# Designing a nanobody against UDP-glycosyltransferase 89B1

How does a protein grip a surface that is partly oily and partly charged? This site on UDP-glycosyltransferase 89B1 from Morella rubra mixes hydrophobic and acidic side chains on helices, bordered by loops with exposed backbone. A binder must cover nonpolar surface while compensating polar groups for the water they lose.

Target sequence: MSMTTATGVHILVYPYPTSGHIIPLLDLTQRLLIRGLTVTVLVTPDNLPLLEPYLSTHPSSLKQLVLPARSPAISFPPLKRIVSNIRAFRDLHYPMLLQWFQSQSSPPIAIVSDILLAWTRHLASELGVPRIVFCPCSAFALSVGFSMGSDPQEPDDPEDMNFQVSFPRIPKSQVYPWWQIPLHVRYFRGDPDKEFFMSNLLDNAANWGFCLTRSSSWSACTLTI

Starting nanobody: QVQLQESGGGLVQAGGSLRLSCAASGRTPNFNSMGWYRQAPGKERELVATISRDGFPYYADSVRGRFTIARDNAKNTVYLQMNSLNPEDTAVYYCNAVTRRLGEIRINQYWGQGTQVTVSS

Folding the sequences together gives this model.
Amino acid sequence: MSMTTATGVHILVYPYPTSGHIIPLLDLTQRLLIRGLTVTVLVTPDNLPLLEPYLSTHPSSLKQLVLPARSPAISFPPLKRIVSNIRAFRDLHYPMLLQWFQSQSSPPIAIVSDILLAWTRHLASELGVPRIVFCPCSAFALSVGFSMGSDPQEPDDPEDMNFQVSFPRIPKSQVYPWWQIPLHVRYFRGDPDKEFFMSNLLDNAANWGFCLTRSSSWSACTLTI
Amino acid sequence: QVQLQESGGGLVQAGGSLRLSCAASGRTPNFNSMGWYRQAPGKERELVATISRDGFPYYADSVRGRFTIARDNAKNTVYLQMNSLNPEDTAVYYCNAVTRRLGEIRINQYWGQGTQVTVSS
């Protein structure tokens, strides 16, 4: 069976540079390559070994863009490290990506970038390309995050782990006990790192669409309004 | 046939302010981005600030909090308000505009001729 190829279509794929985000995004990348697309994957040097097997398999259609990492001064707590990394990648990679796009004879016509890298929507807007959000999480988990970020539900007693939270606007949602609610959405107001993380999450709402994963496989891509 | 013309450069004392303007003329497209780069003697041209047609700005670390970029789409004009200037801001400032026309693969760039900003100590 032959597939119709999308001639002249080049996609930039930009994972958050940890294996937990890179590996699921490489699964998406392989599906794009099978469809006949040209894909450039952005990696930092420490993560290049994760890409190398795919480069060997797809030598003409898969390309690498290796950009430097800034070593974080902050290794703990984990949320502060993540927030620090997001800022560092923005400050370091934004001008490099602008220059890289401008130097290409056939630059990408779309950016698929990790949900943690919401700042790339501004880059995409400047370059006249759509941004598609990649999230290595379920559509339900993402919807809970958006709902709690916009309209927090919190028990008065912090020890009430069975406080019931409902999401009437999420299809097929149930009532969930507090212990099931992700930690980063709990009591986030007044905490600078949680506020930055939630603001970054909510900034993804103005994108062309989302690509989400279910367990170990892809389930859907949707267009953003 | 697009031309970008900078204005507002000059000499200013450290701590002072300047406002740069850049107007596009000719058969101007609806630019995806307008912005400012700078080049000091003996250094590479570097990004200062950009702003998309939707009004979303980006600033280099060295100017964040001191410089403000703004855009008037109706006039095809971009502005850079530069506050708290220091001698390290001394450079030729170049206006830049970027577009990708519908159906084209390539990104088109347009550059101004530059305006000198000199900050004395």

All structures and outcomes here are computed predictions, untested by experiment. Numbering runs sequentially along each chain and follows no antibody scheme. Mutations are always in the binder, and each variant is built on and compared with the incumbent, the best design so far.

1. Q: In CDR2, Ser52 grazes target Ser125 and Glu126, while Tyr58 rests on target Tyr94 and Pro95 and hydrogen-bonds to the Asp91 backbone. What follows from Ser52 to His with Tyr58 to Met?

A: The variant scores below the starting design, which stays. It cannot be placed reliably, so its contacts are unknown. Flexible methionine may cover the helix less well than a ring, or histidine may crowd its neighbours.

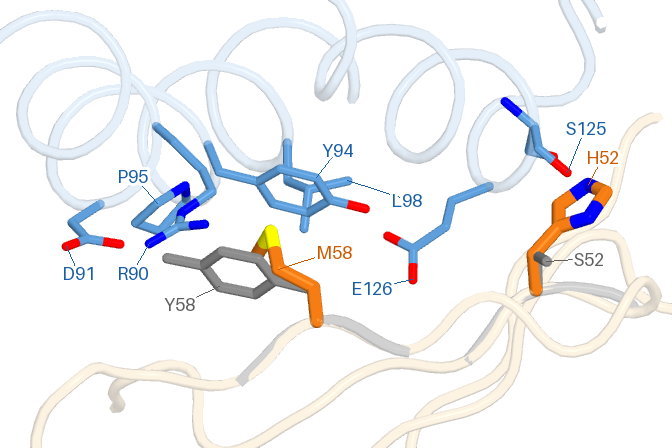
Tyr58 to Met and Ser52 to His are overlaid on the earlier pose, with old side chains gray, new ones orange, and target residues, including Tyr94, Pro95 and Glu126, blue. Throughout, dashed lines are the polar contacts of just the one model drawn; the text goes by what most predictions agree on, which may be fewer bonds.

2. Q: Thr50 in CDR2 hydrogen-bonds to target Glu126, Ser52 lies nearby, and Arg100 in CDR3 bonds to the backbone of target Pro108. How do Thr50 to Leu, Ser52 to Asn and Arg100 to Leu fare?

A: They give a far poorer predicted binder, with no dependable placement. Leucine side chains cannot form hydrogen bonds, a plausible cost at either position.

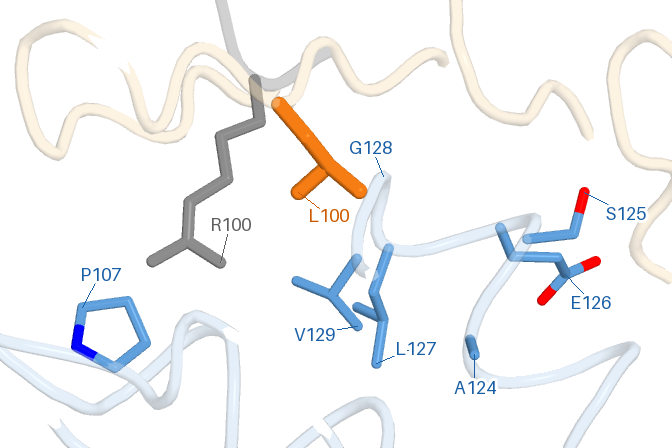
Arg100 to Leu is overlaid on the earlier pose near target Pro107, Leu127 and Val129.

3. Q: Ser33 in CDR1 sits against target Glu126, which Ile51 in CDR2 only brushes. What about Ser33 to Lys with Ile51 to Lys?

A: This pair scores far below the incumbent and leaves the binding geometry uncertain. Opposite charges attract, but there may be too little room for long lysines around this glutamate.

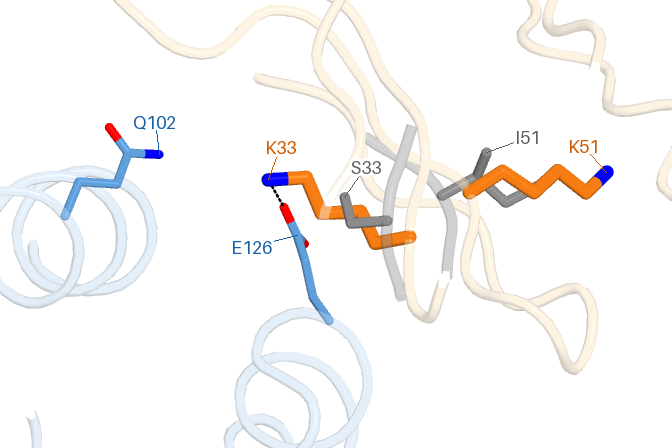
Ser33 to Lys and Ile51 to Lys appear with target Gln102 and Glu126.

4. Q: Ile51 skims target Glu126, Tyr58 covers target Tyr94 and Pro95, and Ile107 in CDR3 leans on target Phe101 and Pro107. What do Ile51 to Glu, Tyr58 to Trp and Ile107 to Gly produce?

A: The result is a poorer predicted binder whose contacts are unresolved. Glycine removes a hydrophobic side chain, glutamate may repel target Glu126, and tryptophan may be oversized. Any of these could contribute.

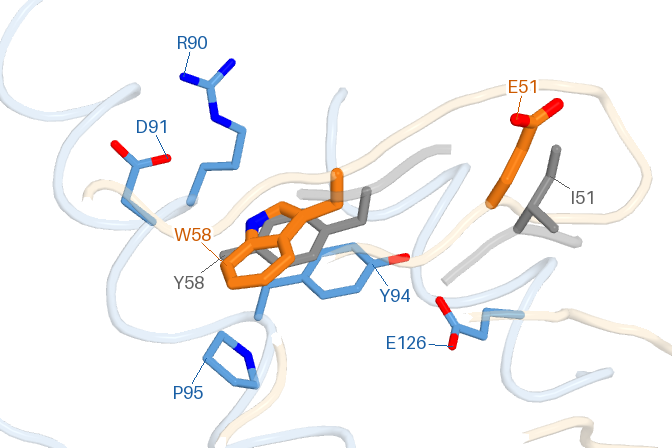
Tyr58 to Trp and Ile51 to Glu appear with target Tyr94, Pro95 and Glu126.

5. Q: Ser33 meets target Glu126, Arg106 in CDR3 grazes target Ser105 and Pro107, and Ile107 contacts target Phe101 and Pro107. Where do Ser33 to Gln, Arg106 to Tyr and Ile107 to Val lead?

A: The incumbent scores far above this variant, for which no clear arrangement emerges. Glutamine may be too bulky, or valine too short to fill the hydrophobic patch.

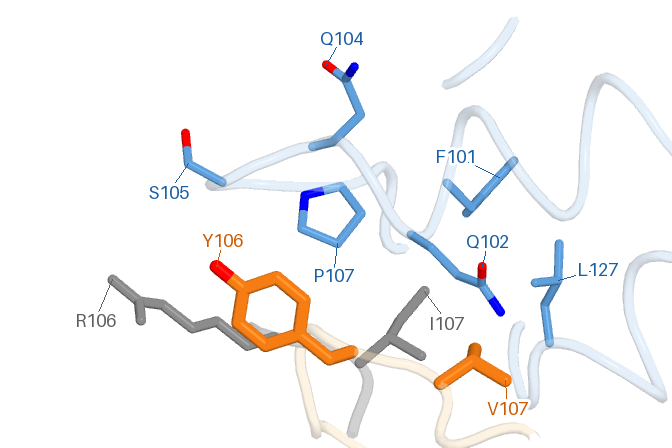
Ile107 to Val and Arg106 to Tyr are shown beside target Phe101, Ser105 and Pro107.

6. Q: Asn32 in CDR1 lightly contacts target Ser125, Glu126 and Gly128, Thr50 bonds to that glutamate, and Ile107 lies against target Phe101. What happens with Asn32 to Asp, Thr50 to Ile and Ile107 to Thr?

A: We get a far poorer predicted binder, without a trustworthy geometry. Threonine and isoleucine branch alike, so polarity may matter here: a hydroxyl leaves an acidic partner and appears beside an oily one. The added aspartate could also repel target Glu126.

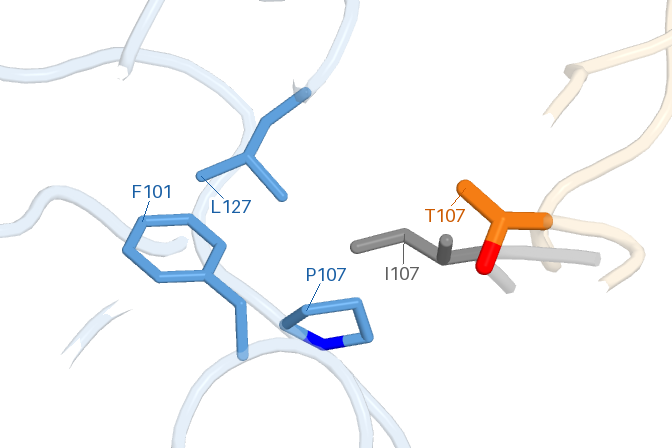
Ile107 to Thr is superimposed on the earlier pose beside target Phe101, Pro107 and Leu127.

7. Q: In CDR3, Ile107 touches target Phe101 and Pro107, and Gln109 hydrogen-bonds to target Gln102. What comes of Ile107 to Leu with Gln109 to Asn?

A: The variant scores above the incumbent, and both mutations carry forward. Leu107 nestles against target Phe101, Gln102 and Leu127, Asn109 keeps the bond to Gln102, and binder Arg100 gains one to the target Leu127 backbone. Leucine's branching may suit the patch, though the shorter amide could also help.

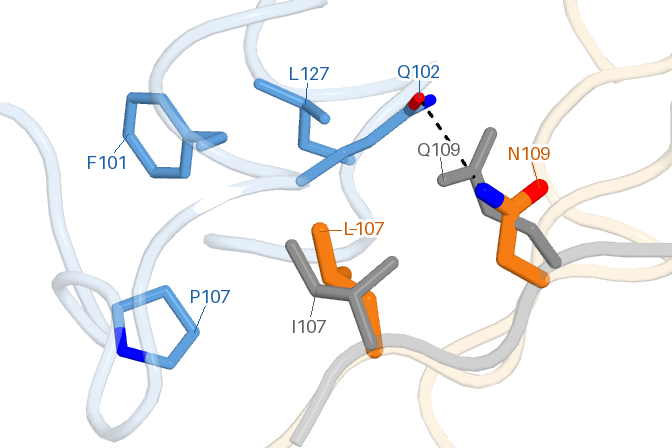
Ile107 to Leu and Gln109 to Asn appear with target Phe101, Gln102, Pro107 and Leu127.

8. Q: Thr50 still bonds to target Glu126, and Leu107 now occupies the patch around target Phe101 and Leu127. How does Thr50 to Met with Leu107 to Phe compare?

A: It scores far below the incumbent, and its position is uncertain. Methionine lacks the bonding hydroxyl, and phenylalanine, although hydrophobic, may overfill the space.

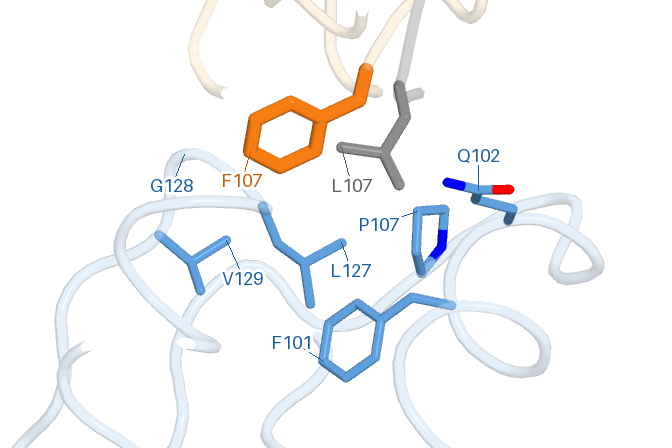
Leu107 to Phe is overlaid on the earlier pose near target Phe101, Gln102 and Leu127.

9. Q: Phe56 in CDR2 rests on target His122. In CDR3, Ile105 meets target Ser106, and Asn108 has no lasting partner. What about Phe56 to Tyr, Ile105 to Leu and Asn108 to Asp?

A: Together they make a far poorer predicted binder with no settled placement. The earlier contacts do not explain so large a loss from such modest changes.

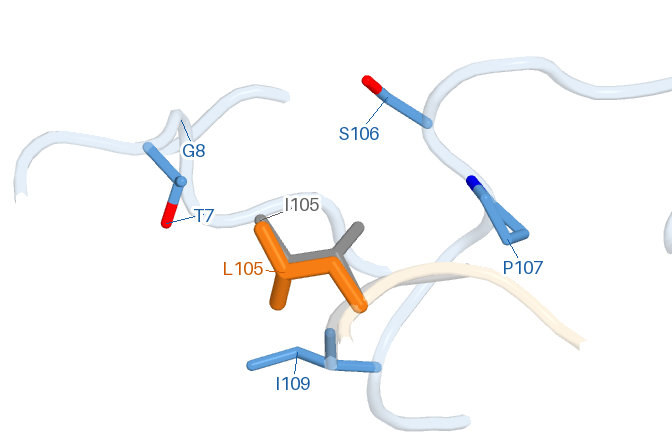
Ile105 to Leu is shown with target Gly8, Ser106 and Pro107.

10. Q: Thr50 bonds to target Glu126, while Asn96 in CDR3 just reaches target Gln102. What is the effect of Thr50 to Asp with Asn96 to Gln?

A: The pair scores far below the incumbent. No reliable contacts emerge, but replacing a hydrogen-bond donor with a negative charge beside a glutamate probably introduces repulsion.

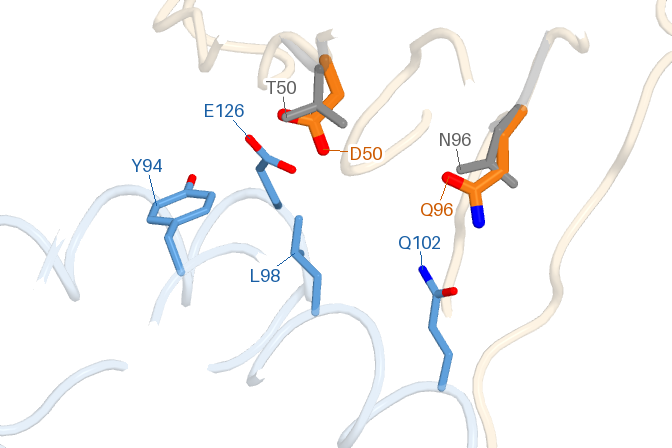
Thr50 to Asp and Asn96 to Gln are superimposed on the earlier pose near target Tyr94, Leu98, Gln102 and Glu126.

11. Q: In the incumbent, Ser33 hydrogen-bonds to target Glu126, Tyr58 contacts target Tyr94, and Ile105 touches target Ser106. How do Ser33 to Gly, Tyr58 to Phe and Ile105 to Arg fare?

A: They yield a better predicted binder, which becomes the incumbent. Gly33 bonds backbone to backbone with target Glu126, Phe58 spreads over target Arg90, Asp91, Tyr94 and Pro95, and Arg105 reaches target Gly8 and Val9, bonding to the Gly8 backbone. Elsewhere, binder Ile51 gains a backbone hydrogen bond to target Glu126, binder Asp54 forms a salt bridge with target Arg121, and binder Arg100 trades its bond to target Leu127 for contact with Ile109. Trimming side chains may allow a closer approach, but no mutation can be credited alone.

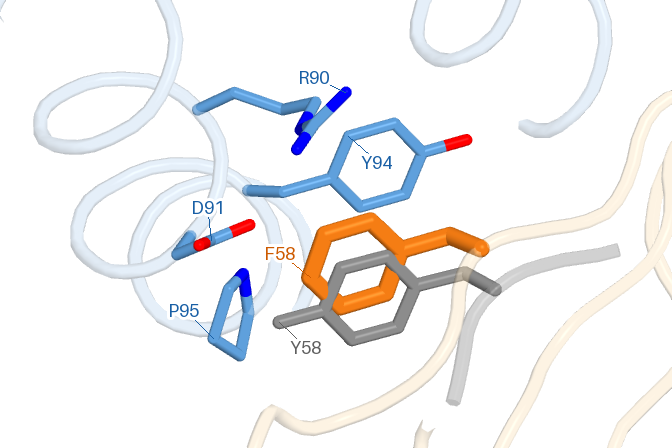
Tyr58 to Phe appears with target Arg90, Asp91, Tyr94 and Pro95.

12. Q: Thr50 holds target Glu126, while Arg100 bonds to the backbone of target Pro107 and Pro108 and lies along Ile109 and Val129. What follows from Thr50 to Phe with Arg100 to Met?

A: This variant scores far below the incumbent and cannot be positioned with confidence. Methionine mimics arginine's nonpolar stem but lacks its hydrogen-bonding tip, and phenylalanine puts bulk where a hydroxyl was. Either could be costly.

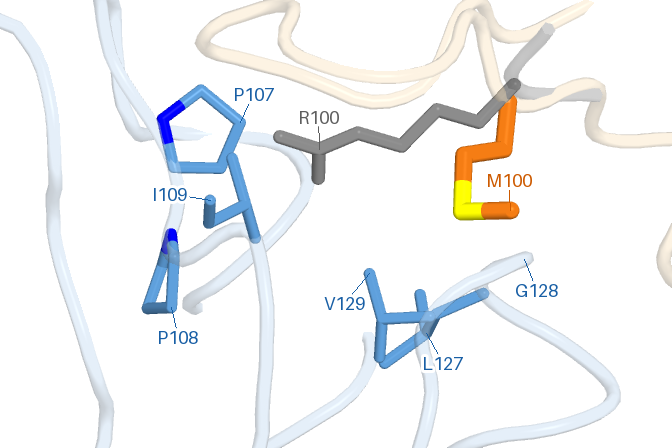
Arg100 to Met is overlaid on the earlier pose beside target Pro107, Pro108, Ile109 and Val129.

13. Q: Phe56 covers target His122, and Leu107 sits among target Phe101, Gln102 and Leu127. What do Phe56 to Asn and Leu107 to Glu do?

A: A far poorer predicted binder results, its interface undefined. Both mutations give up nonpolar surface, and burying a carboxylate in an oily patch is probably expensive.

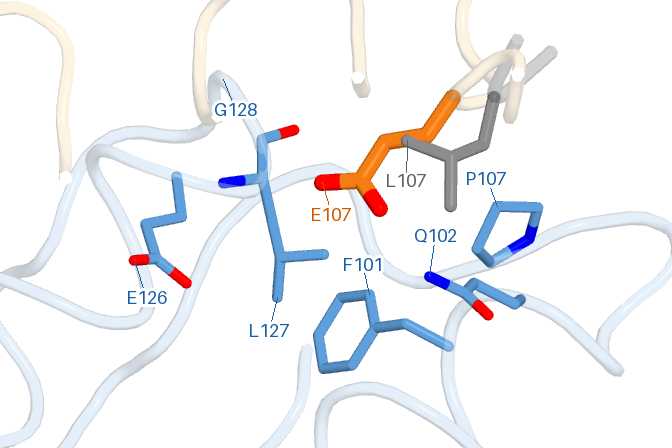
Leu107 to Glu is superimposed on the earlier pose near target Phe101, Gln102 and Leu127.

14. Q: Thr50 and Ile51 hydrogen-bond to target Glu126, and Arg100 to the backbone of target Pro107 and Pro108. Where do Thr50 to Phe, Ile51 to Arg and Arg100 to Ile lead?

A: The incumbent scores far above this combination, which has no dependable geometry. Any attraction between the new arginine and target Glu126 apparently fails to offset the lost side-chain donors and added bulk.

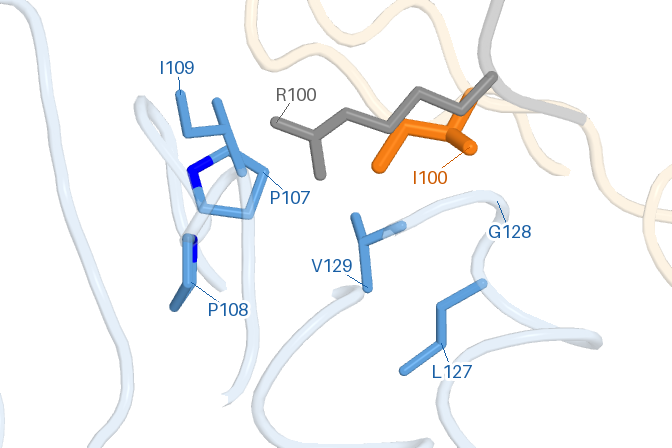
Arg100 to Ile is overlaid on the earlier pose with target Pro107, Pro108 and Val129.

15. Q: Ser52 brushes target His122, Ser125 and Glu126, while Val98 in CDR3 skims target Gln102 and Glu126. What about Ser52 to Gly with Val98 to Leu?

A: The variant scores above the incumbent, and both mutations are kept. Binder Leu98 presses against target Gln102, while Gly52 remains a marginal contact. Binder Asp54 gains a hydrogen bond to target His122, and Ile51 loses its bond to target Glu126. Binder Arg100 leaves target Ile109 and regains the Leu127 backbone. Leucine may fill a gap, or glycine may let CDR2 settle differently.

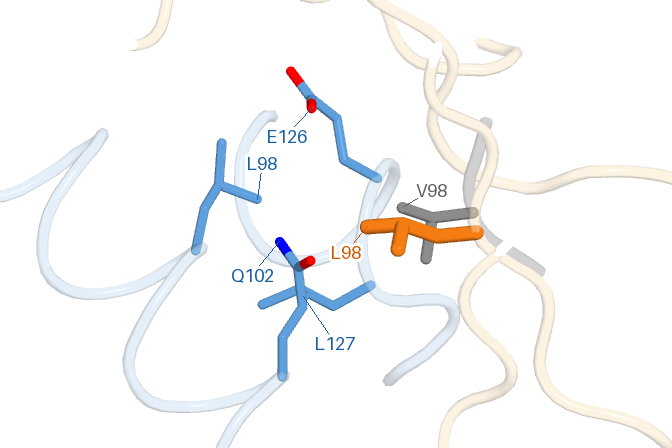
Val98 to Leu appears with target Leu98, Gln102, Glu126 and Leu127.

16. Q: Arg53 in CDR2 grazes target Ser125, while Arg100 bonds to the backbone of target Pro108 and Leu127 and rests on Val129. What comes of Arg53 to Ser with Arg100 to Phe?

A: This is a far poorer predicted binder, with no reliable placement. A phenyl ring cannot replace arginine's hydrogen bonds, which seems the likelier cause, although the serine's effect is not isolated.

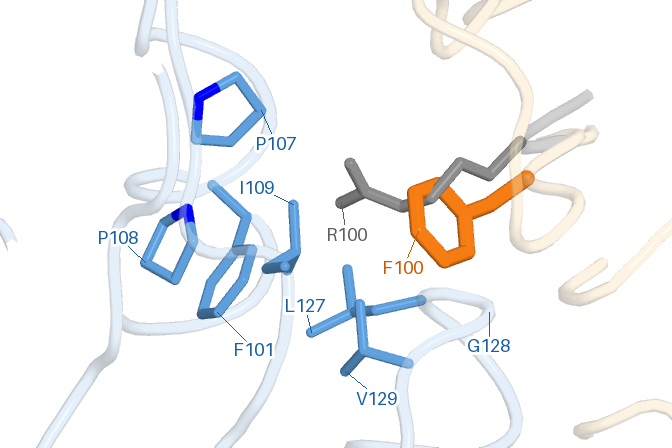
Arg100 to Phe is superimposed on the earlier pose near target Pro108, Leu127 and Val129.

The best design is variant 15, a far better predicted binder than the start, with a confidently modelled interface. It carries Ser33 to Gly, Ser52 to Gly, Tyr58 to Phe, Val98 to Leu, Ile105 to Arg, Ile107 to Leu and Gln109 to Asn.

Final sequence: QVQLQESGGGLVQAGGSLRLSCAASGRTPNFNGMGWYRQAPGKERELVATIGRDGFPFYADSVRGRFTIARDNAKNTVYLQMNSLNPEDTAVYYCNALTRRLGERRLNNYWGQGTQVTVSS

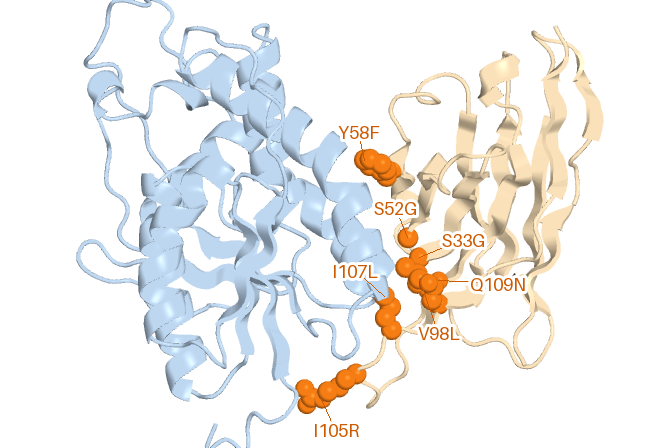
The whole final complex shows the target in pale blue and the binder in pale orange, with side chains that differ from the start as orange spheres.

What, then, does this target want? Every variant combines mutations, so preferences at single positions are inferences. Around target Glu126, the predictions favor small binder residues: threonine's hydroxyl at 50 and glycine at 33 and 52. For exposed target backbone they favor arginine's long reach, from binder position 100 to Pro108 and Leu127, and from 105 to Gly8.

The favored nonpolar contacts put binder Phe58 over target Tyr94 and Pro95, Phe56 against target His122, and Leu107 between target Phe101 and Leu127. Target Gln102 takes packing from binder Leu98 and a hydrogen bond from Asn109. In the binder's framework, Leu47 contacts target Pro95 and Arg64 pairs with target Asp91, though no variant tests them.

The predictions disfavor variants that replace binder Thr50, make position 100 hydrophobic, enlarge 33 or 52, put a charge at 51, or give 107 a small, polar or aromatic side chain.